Target, a Roadblock/LAMTOR2 domain-containing protein from Streptomycetaceae: MTMPDGANETWYLAPITEIPGVRHALLMTLDGMVQARSENLSADDADGVAAMTSALHAASRAAVIPALGAAADTPIETVTVKVAEGTYMVMPAGANTLIAAAGDDSMHMGVVVHMMARQAKKLGEQHMSVSARSHDGAS

Starting nanobody: QVQLQESGGGLVQPGGSLRLSCAASGSTFLIVTMGWYRQAPGKQRELVAAISVSGRTEYADSVKGRFTISRDNAKNTVYLQMNSLKPEDTAVYYCTARRLFERDPYWGQGTQVTVSS

In silico complex, binder last:
Amino acid sequence: MTMPDGANETWYLAPITEIPGVRHALLMTLDGMVQARSENLSADDADGVAAMTSALHAASRAAVIPALGAAADTPIETVTVKVAEGTYMVMPAGANTLIAAAGDDSMHMGVVVHMMARQAKKLGEQHMSVSARSHDGAS
Amino acid sequence: QVQLQESGGGLVQPGGSLRLSCAASGSTFLIVTMGWYRQAPGKQRELVAAISVSGRTEYADSVKGRFTISRDNAKNTVYLQMNSLKPEDTAVYYCTARRLFERDPYWGQGTQVTVSS
């Protein structure tokens, strides 16, 4: 049986989704390929969210370069969209990867942001230590 | 509210081809799944093919290799290329579309496909 522990990115999302108020979490590539999704997010819905998140990330980068005088390759640290119903947050989780979480208005933002950053750091460390080159071979 | 308009149905001989089209209009933001179901007289409606916004596809076993689903996301339009048609493909074909996070899909009015000598 060949489900490598390092490839089970759903496990990396569990600490985030266990936080009260968090509804969904997603791990994806910058170009919108879903790598892992939380249990209550269907494959088709995850595809839709990933496509929109990729566009959101790209548009956010395009805006901050002229607005802040940032370098063309500046990394985005976070994107946060807050509405009355809750918050959607996106941050890097490795060189070509984003982690995202959506939660309702009961969600403790500081707790969720901290856990997302912690899990993103774990993913970066795991990819560096096992070093697999197949993560973006499709085009 | 999403409105679905099918086109391309008709009468064709066995072995022939048809291409169905279905355009979605109205509140079409974030249609994550589009697809086709069919219903022959006296039978239950069955999935024929579905396609996600990312291009991921699913086919009924009975049509694999003969039918190809595709979509144009900019036009919110789904297509079904039906090749090597058989009399058992005769049915009313219904277009479906489902928006992000909605439970139930929207349905078109259906288009008749008849495969007969």

The site centred on a helical stretch of the target, where acidic Asp44, Asp45 and Asp47 lay beside Ala43, Gly48, Val49, Ala51 and Met52. Strand residue His24 and loop residues Met33 and Leu41 bordered it. Nanobody numbering is sequential, and the parent sequence means the best design at each point. All structures and outcomes were computed from predicted interfaces, not measured.

## Trial 1

L30F/F101L changed binder Leu30 in CDR1, which touched target Met52, and Phe101 in CDR3, which contacted target His24, Leu41, Asp45 and Val49. Once these mutations were made, the predicted interaction was severely undermined. No reliable pose emerged, and neither mutation could be blamed separately.

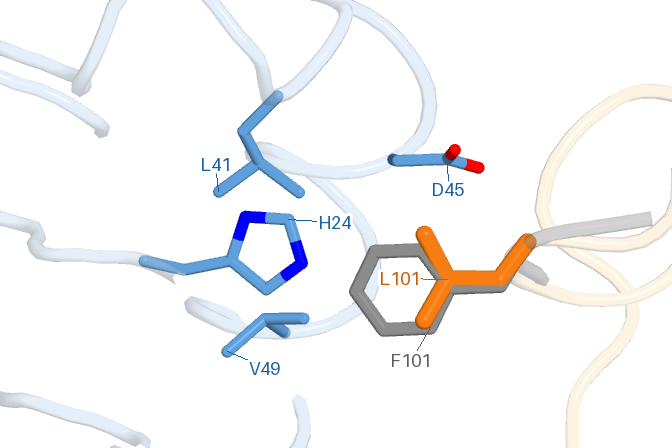
F101L near target His24, Leu41, Asp45 and Val49, with old side chains gray, new ones orange and target residues blue. Throughout, dashed lines are the polar contacts of just the one model drawn; only those that persist from model to model count as bonds in the text.

## Trial 2

R56P/L100G replaced binder Arg56 in CDR2, salt-bridged to target Asp44 and Asp47 and hydrogen-bonded to the Ala43 backbone, and Leu100, which lay against target Asp45 and Val49. Scoring suggested far poorer binding. The placement was uncertain, plausibly because both a complementary charge and a nonpolar contact were gone.

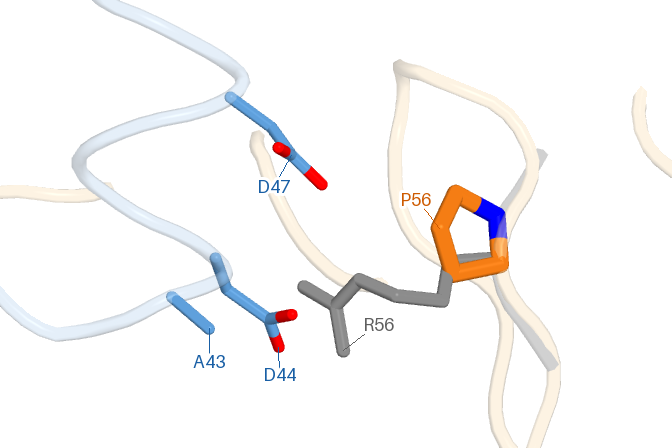
R56P laid onto the parent's pose, with target Ala43, Asp44 and Asp47.

## Trial 3

S54G/P105L altered binder Ser54, hydrogen-bonded to target Asp47, and Pro105, which made no lasting contact. The variant seemed, in the model, to bind about as strongly as the parent sequence, which was kept. Gly54 only grazed Asp47, Leu105 made no steady contact, and binder Val32 switched from target Asp44 to Gly48. The serine's hydrogen bond appeared dispensable.

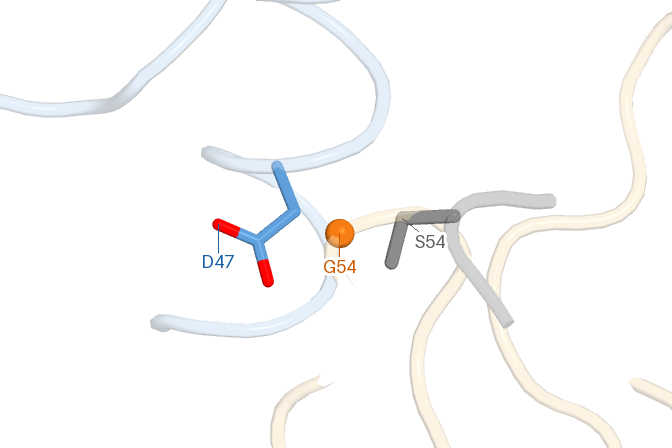
S54G beside target Asp47.

## Trial 4

F29M/S54K/R56L changed binder Phe29, which had no steady contact, and Ser54 and Arg56, both partners of target Asp47. Engineered into the parent sequence, these mutations greatly loosened predicted binding. No dependable pose was found; a lysine nearby evidently did not rescue a variant lacking Arg56.

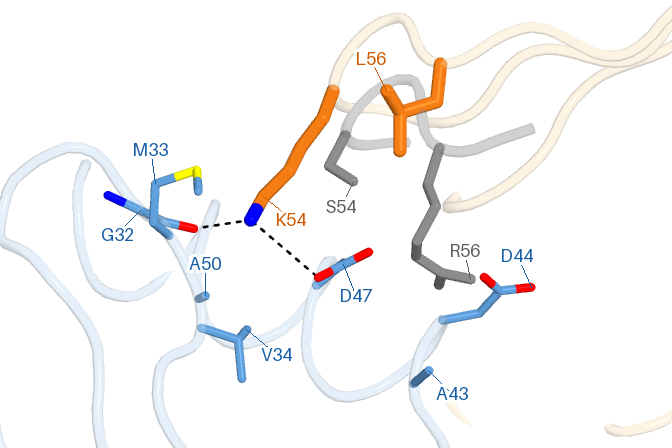
S54K and R56L with target Gly32, Met33, Val34, Ala43, Asp44, Asp47 and Ala50.

## Trial 5

V53A/S54G/F101L shortened binder Val53 and Ser54, both against target Asp47, and Phe101, by target Leu41 and Val49. The variant was predicted to bind far worse. Its position was unresolved. Since S54G had been tolerated, suspicion fell on the other two mutations.

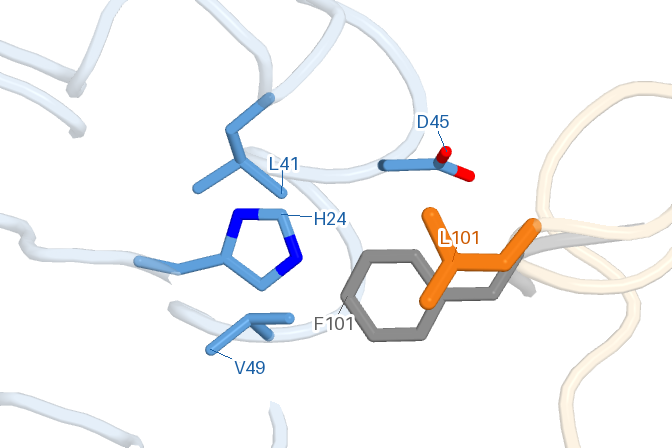
F101L laid onto the parent's pose, with target His24, Leu41, Asp45 and Val49.

## Trial 6

L30I/L100I/F101L reshaped binder Leu30, on target Met52, and Leu100 and Phe101, both on target Asp45 and Val49. With these mutations made, the modelled interaction was badly weakened. No convincing pose remained although all three residues stayed hydrophobic, suggesting that shape mattered too.

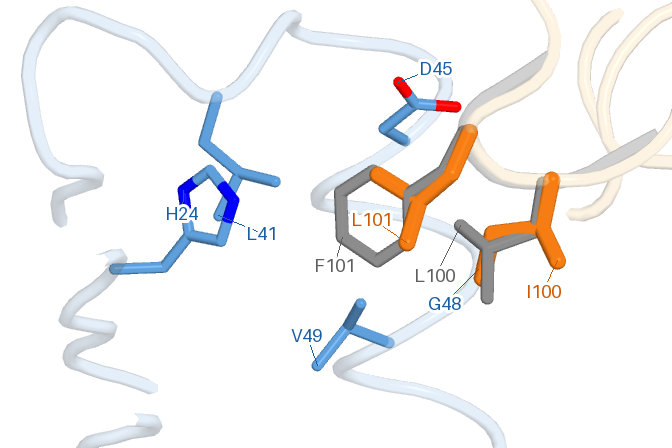
F101L and L100I laid onto the parent's pose, with target His24, Leu41, Asp45, Gly48 and Val49.

## Trial 7

F29G/L30M/S52T changed binder Phe29, without steady contact, Leu30, on target Met52, and Ser52, hydrogen-bonded to target Asp47. Scoring suggested better binding, and this became the parent sequence. Thr52 kept the hydrogen bond and also packed against Asp44 and Asp47, while Met30 retained the Met52 contact and Gly29 made none. Binder Leu100 gained target Gly48, and Phe101 lost target His24. Threonine's extra methyl may have tightened the fit, though it was not tested alone.

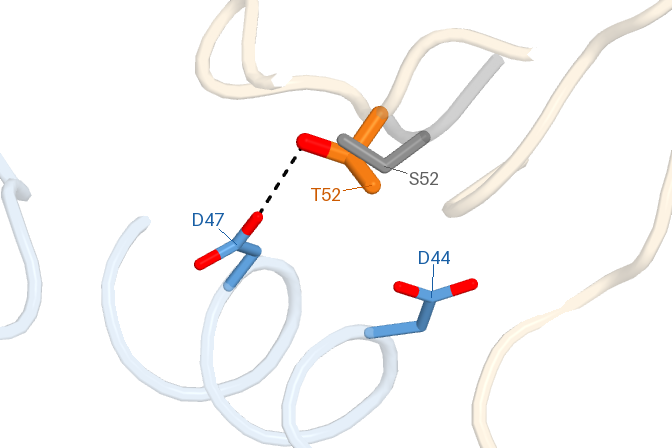
S52T beside target Asp44 and Asp47.

## Trial 8

R98Y/L100Y replaced binder Arg98, salt-bridged to target Asp45, and Leu100, which touched target Asp45, Gly48 and Val49. The modelled variant seemed to bind much less strongly than the parent sequence. It had no reliable pose. Tyrosine could not supply the charge at 98 and may have been too bulky at 100.

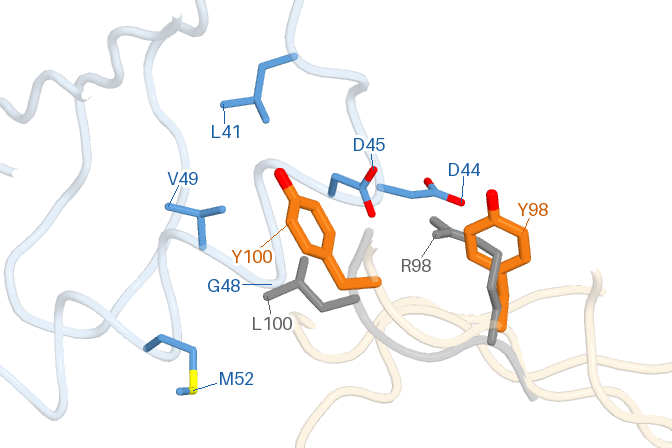
L100Y and R98Y laid onto the parent's pose, with target Leu41, Asp44, Asp45, Gly48, Val49 and Met52.

## Trial 9

R98K/F101L altered binder Arg98 and Phe101, which held target Asp45 through a salt bridge and a backbone hydrogen bond, respectively. Introduced into the parent sequence, the pair sharply loosened predicted binding. The complex was uncertain despite the retained charge, but F101L obscured whether lysine itself was tolerated.

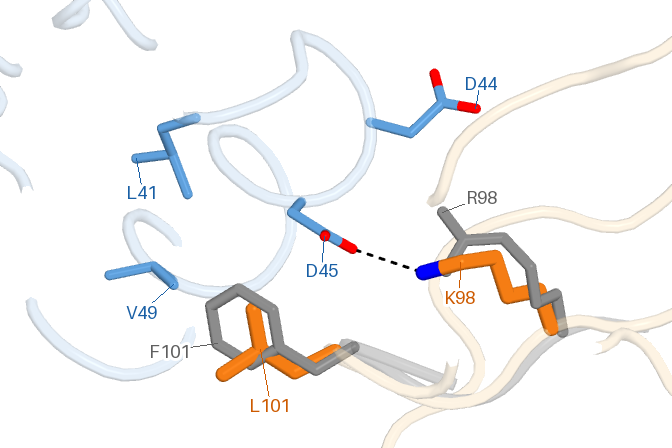
F101L and R98K with target Leu41, Asp44, Asp45 and Val49.

## Trial 10

V32T/R56Y/F101L changed binder Val32, on target Asp44, Arg56, bridging target Asp44 and Asp47, and Phe101, on target Leu41, Asp45 and Val49. The variant probably bound far worse, by prediction. No clear pose emerged; losing either the charge or the phenylalanine ring might have sufficed.

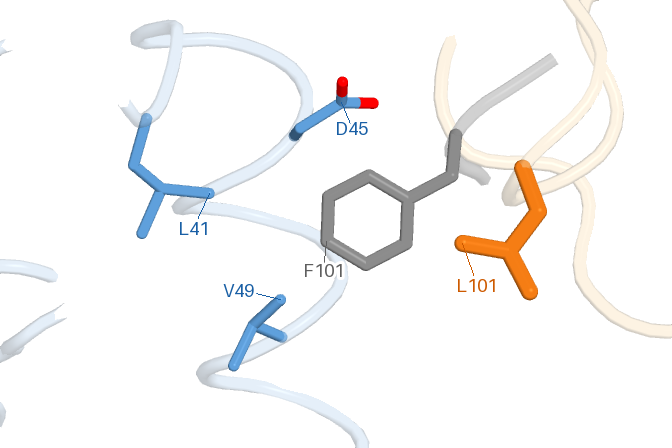
F101L laid onto the parent's pose, with target Leu41, Asp45 and Val49.

## Trial 11

S54G/F101L replaced binder Ser54, now touching target Met33 as well as Asp47, and Phe101, on target Leu41, Asp45 and Val49. Once both were made, the computed interaction was strongly undermined. The nanobody could not be placed reliably. S54G's earlier tolerance pointed to F101L, perhaps because leucine could not cover the patch as the broad ring did.

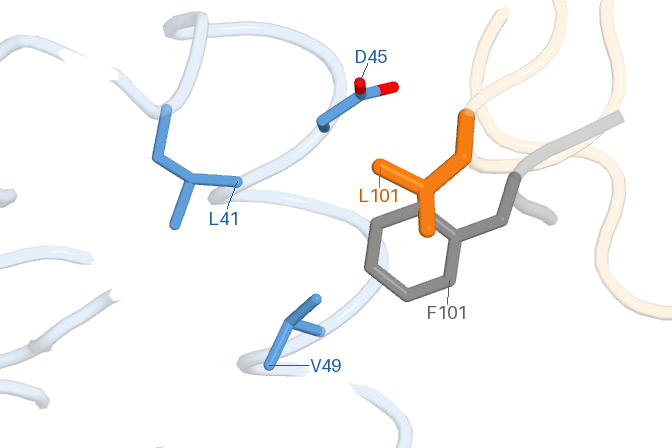
F101L beside target Leu41, Asp45 and Val49.

## Trial 12

T33K/S54G changed binder Thr33, hydrogen-bonded to target Asp44, and Ser54, against target Met33 and Asp47. Scoring suggested better binding, and both were carried forward. Lys33 packed against Asp44 and formed a salt bridge with it, while Gly54 merely brushed its former partners. Binder Arg98 also bridged to Asp44, and binder Met30 reached target Gly48. Added positive charge facing the acidic helix was the likelier cause, as S54G had brought no gain in trial 3.

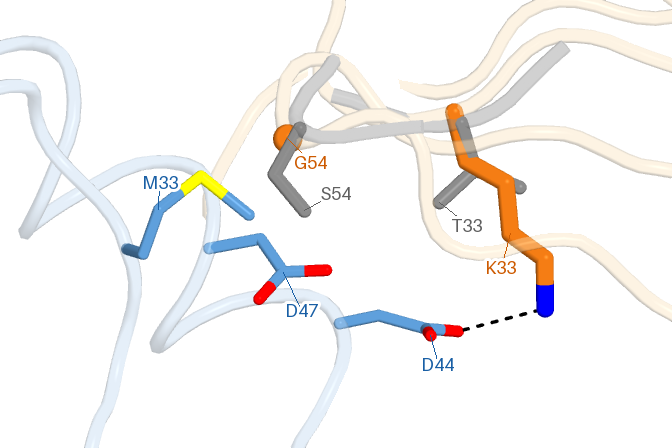
S54G and T33K with target Met33, Asp44 and Asp47.

## Trial 13

V32L/R56A altered binder Val32, which skimmed target Asp44, Asp45 and Gly48, and Arg56, which touched target Ala43 and bridged Asp44 and Asp47. The variant seemed in prediction to bind far less strongly than the parent sequence. No trustworthy pose remained, as with the earlier Arg56 replacements, though Leu32 might also have crowded the helix.

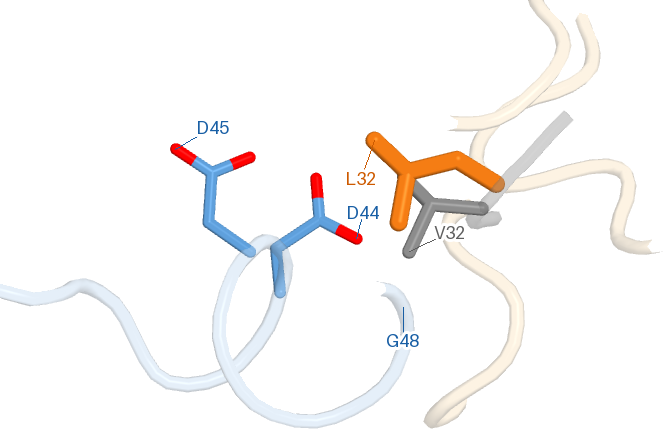
V32L beside target Asp44, Asp45 and Gly48.

## Trial 14

L100H/F101R replaced binder Leu100, on target Asp45 and Gly48, and Phe101, on target Leu41, Asp45 and Val49. Built into the parent sequence, these mutations greatly loosened modelled binding. The pose was unresolved. Despite the nearby aspartate, this patch apparently preferred nonpolar side chains.

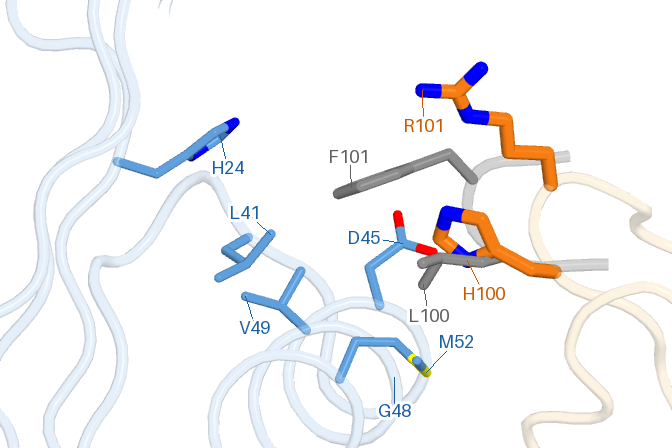
L100H and F101R with target His24, Leu41, Asp45, Gly48, Val49 and Met52.

## Trial 15

G29F/M30L restored the starting residues at binder Gly29, which had no steady contact, and Met30, on target Gly48 and Met52. The variant was predicted to bind better and was kept. Leu30 held the same contacts, and Phe29 made no lasting ones. Binder Leu100 regained target Val49 and Phe101 regained target His24, while Arg98 lost its bridge to Asp44. Contacts at the mutated positions did not explain the gain, but the reversal suggested that S52T had driven trial 7.

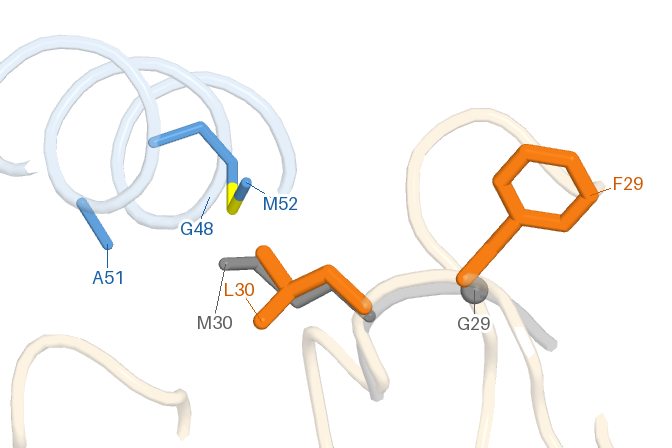
M30L and G29F with target Gly48, Ala51 and Met52.

## What the target wants

The best design carried T33K/S52T/S54G, had a confidently modelled interface, and was predicted to bind far better than the start.

Final sequence: QVQLQESGGGLVQPGGSLRLSCAASGSTFLIVKMGWYRQAPGKQRELVAAITVGGRTEYADSVKGRFTISRDNAKNTVYLQMNSLKPEDTAVYYCTARRLFERDPYWGQGTQVTVSS

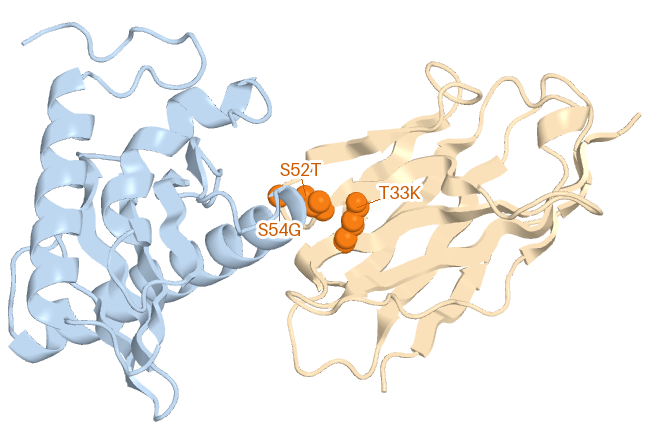
The final complex, with the target pale blue, the binder pale orange and side chains differing from the start as orange spheres.

The predictions favored positive charges facing the target's aspartates: binder Lys33 at Asp44, Arg56 across Asp44 and Asp47, and Arg98 at Asp45. Binder Thr52 suited Asp47 with a hydroxyl and compact packing, while position 54 tolerated glycine.

They also favored nonpolar cover around those charges: binder Leu30 on target Gly48 and Met52, Val53 on Ala51, Leu100 over Gly48 and Val49, and aromatic Phe101 against His24, Leu41 and Val49, its backbone bonded to Asp45.

They disfavored shrinking Phe101, removing Arg56's charge and making the 100–101 pair polar. Every variant altering binder positions 56, 98, 100 or 101 fared far worse, although none of those mutations was tested alone.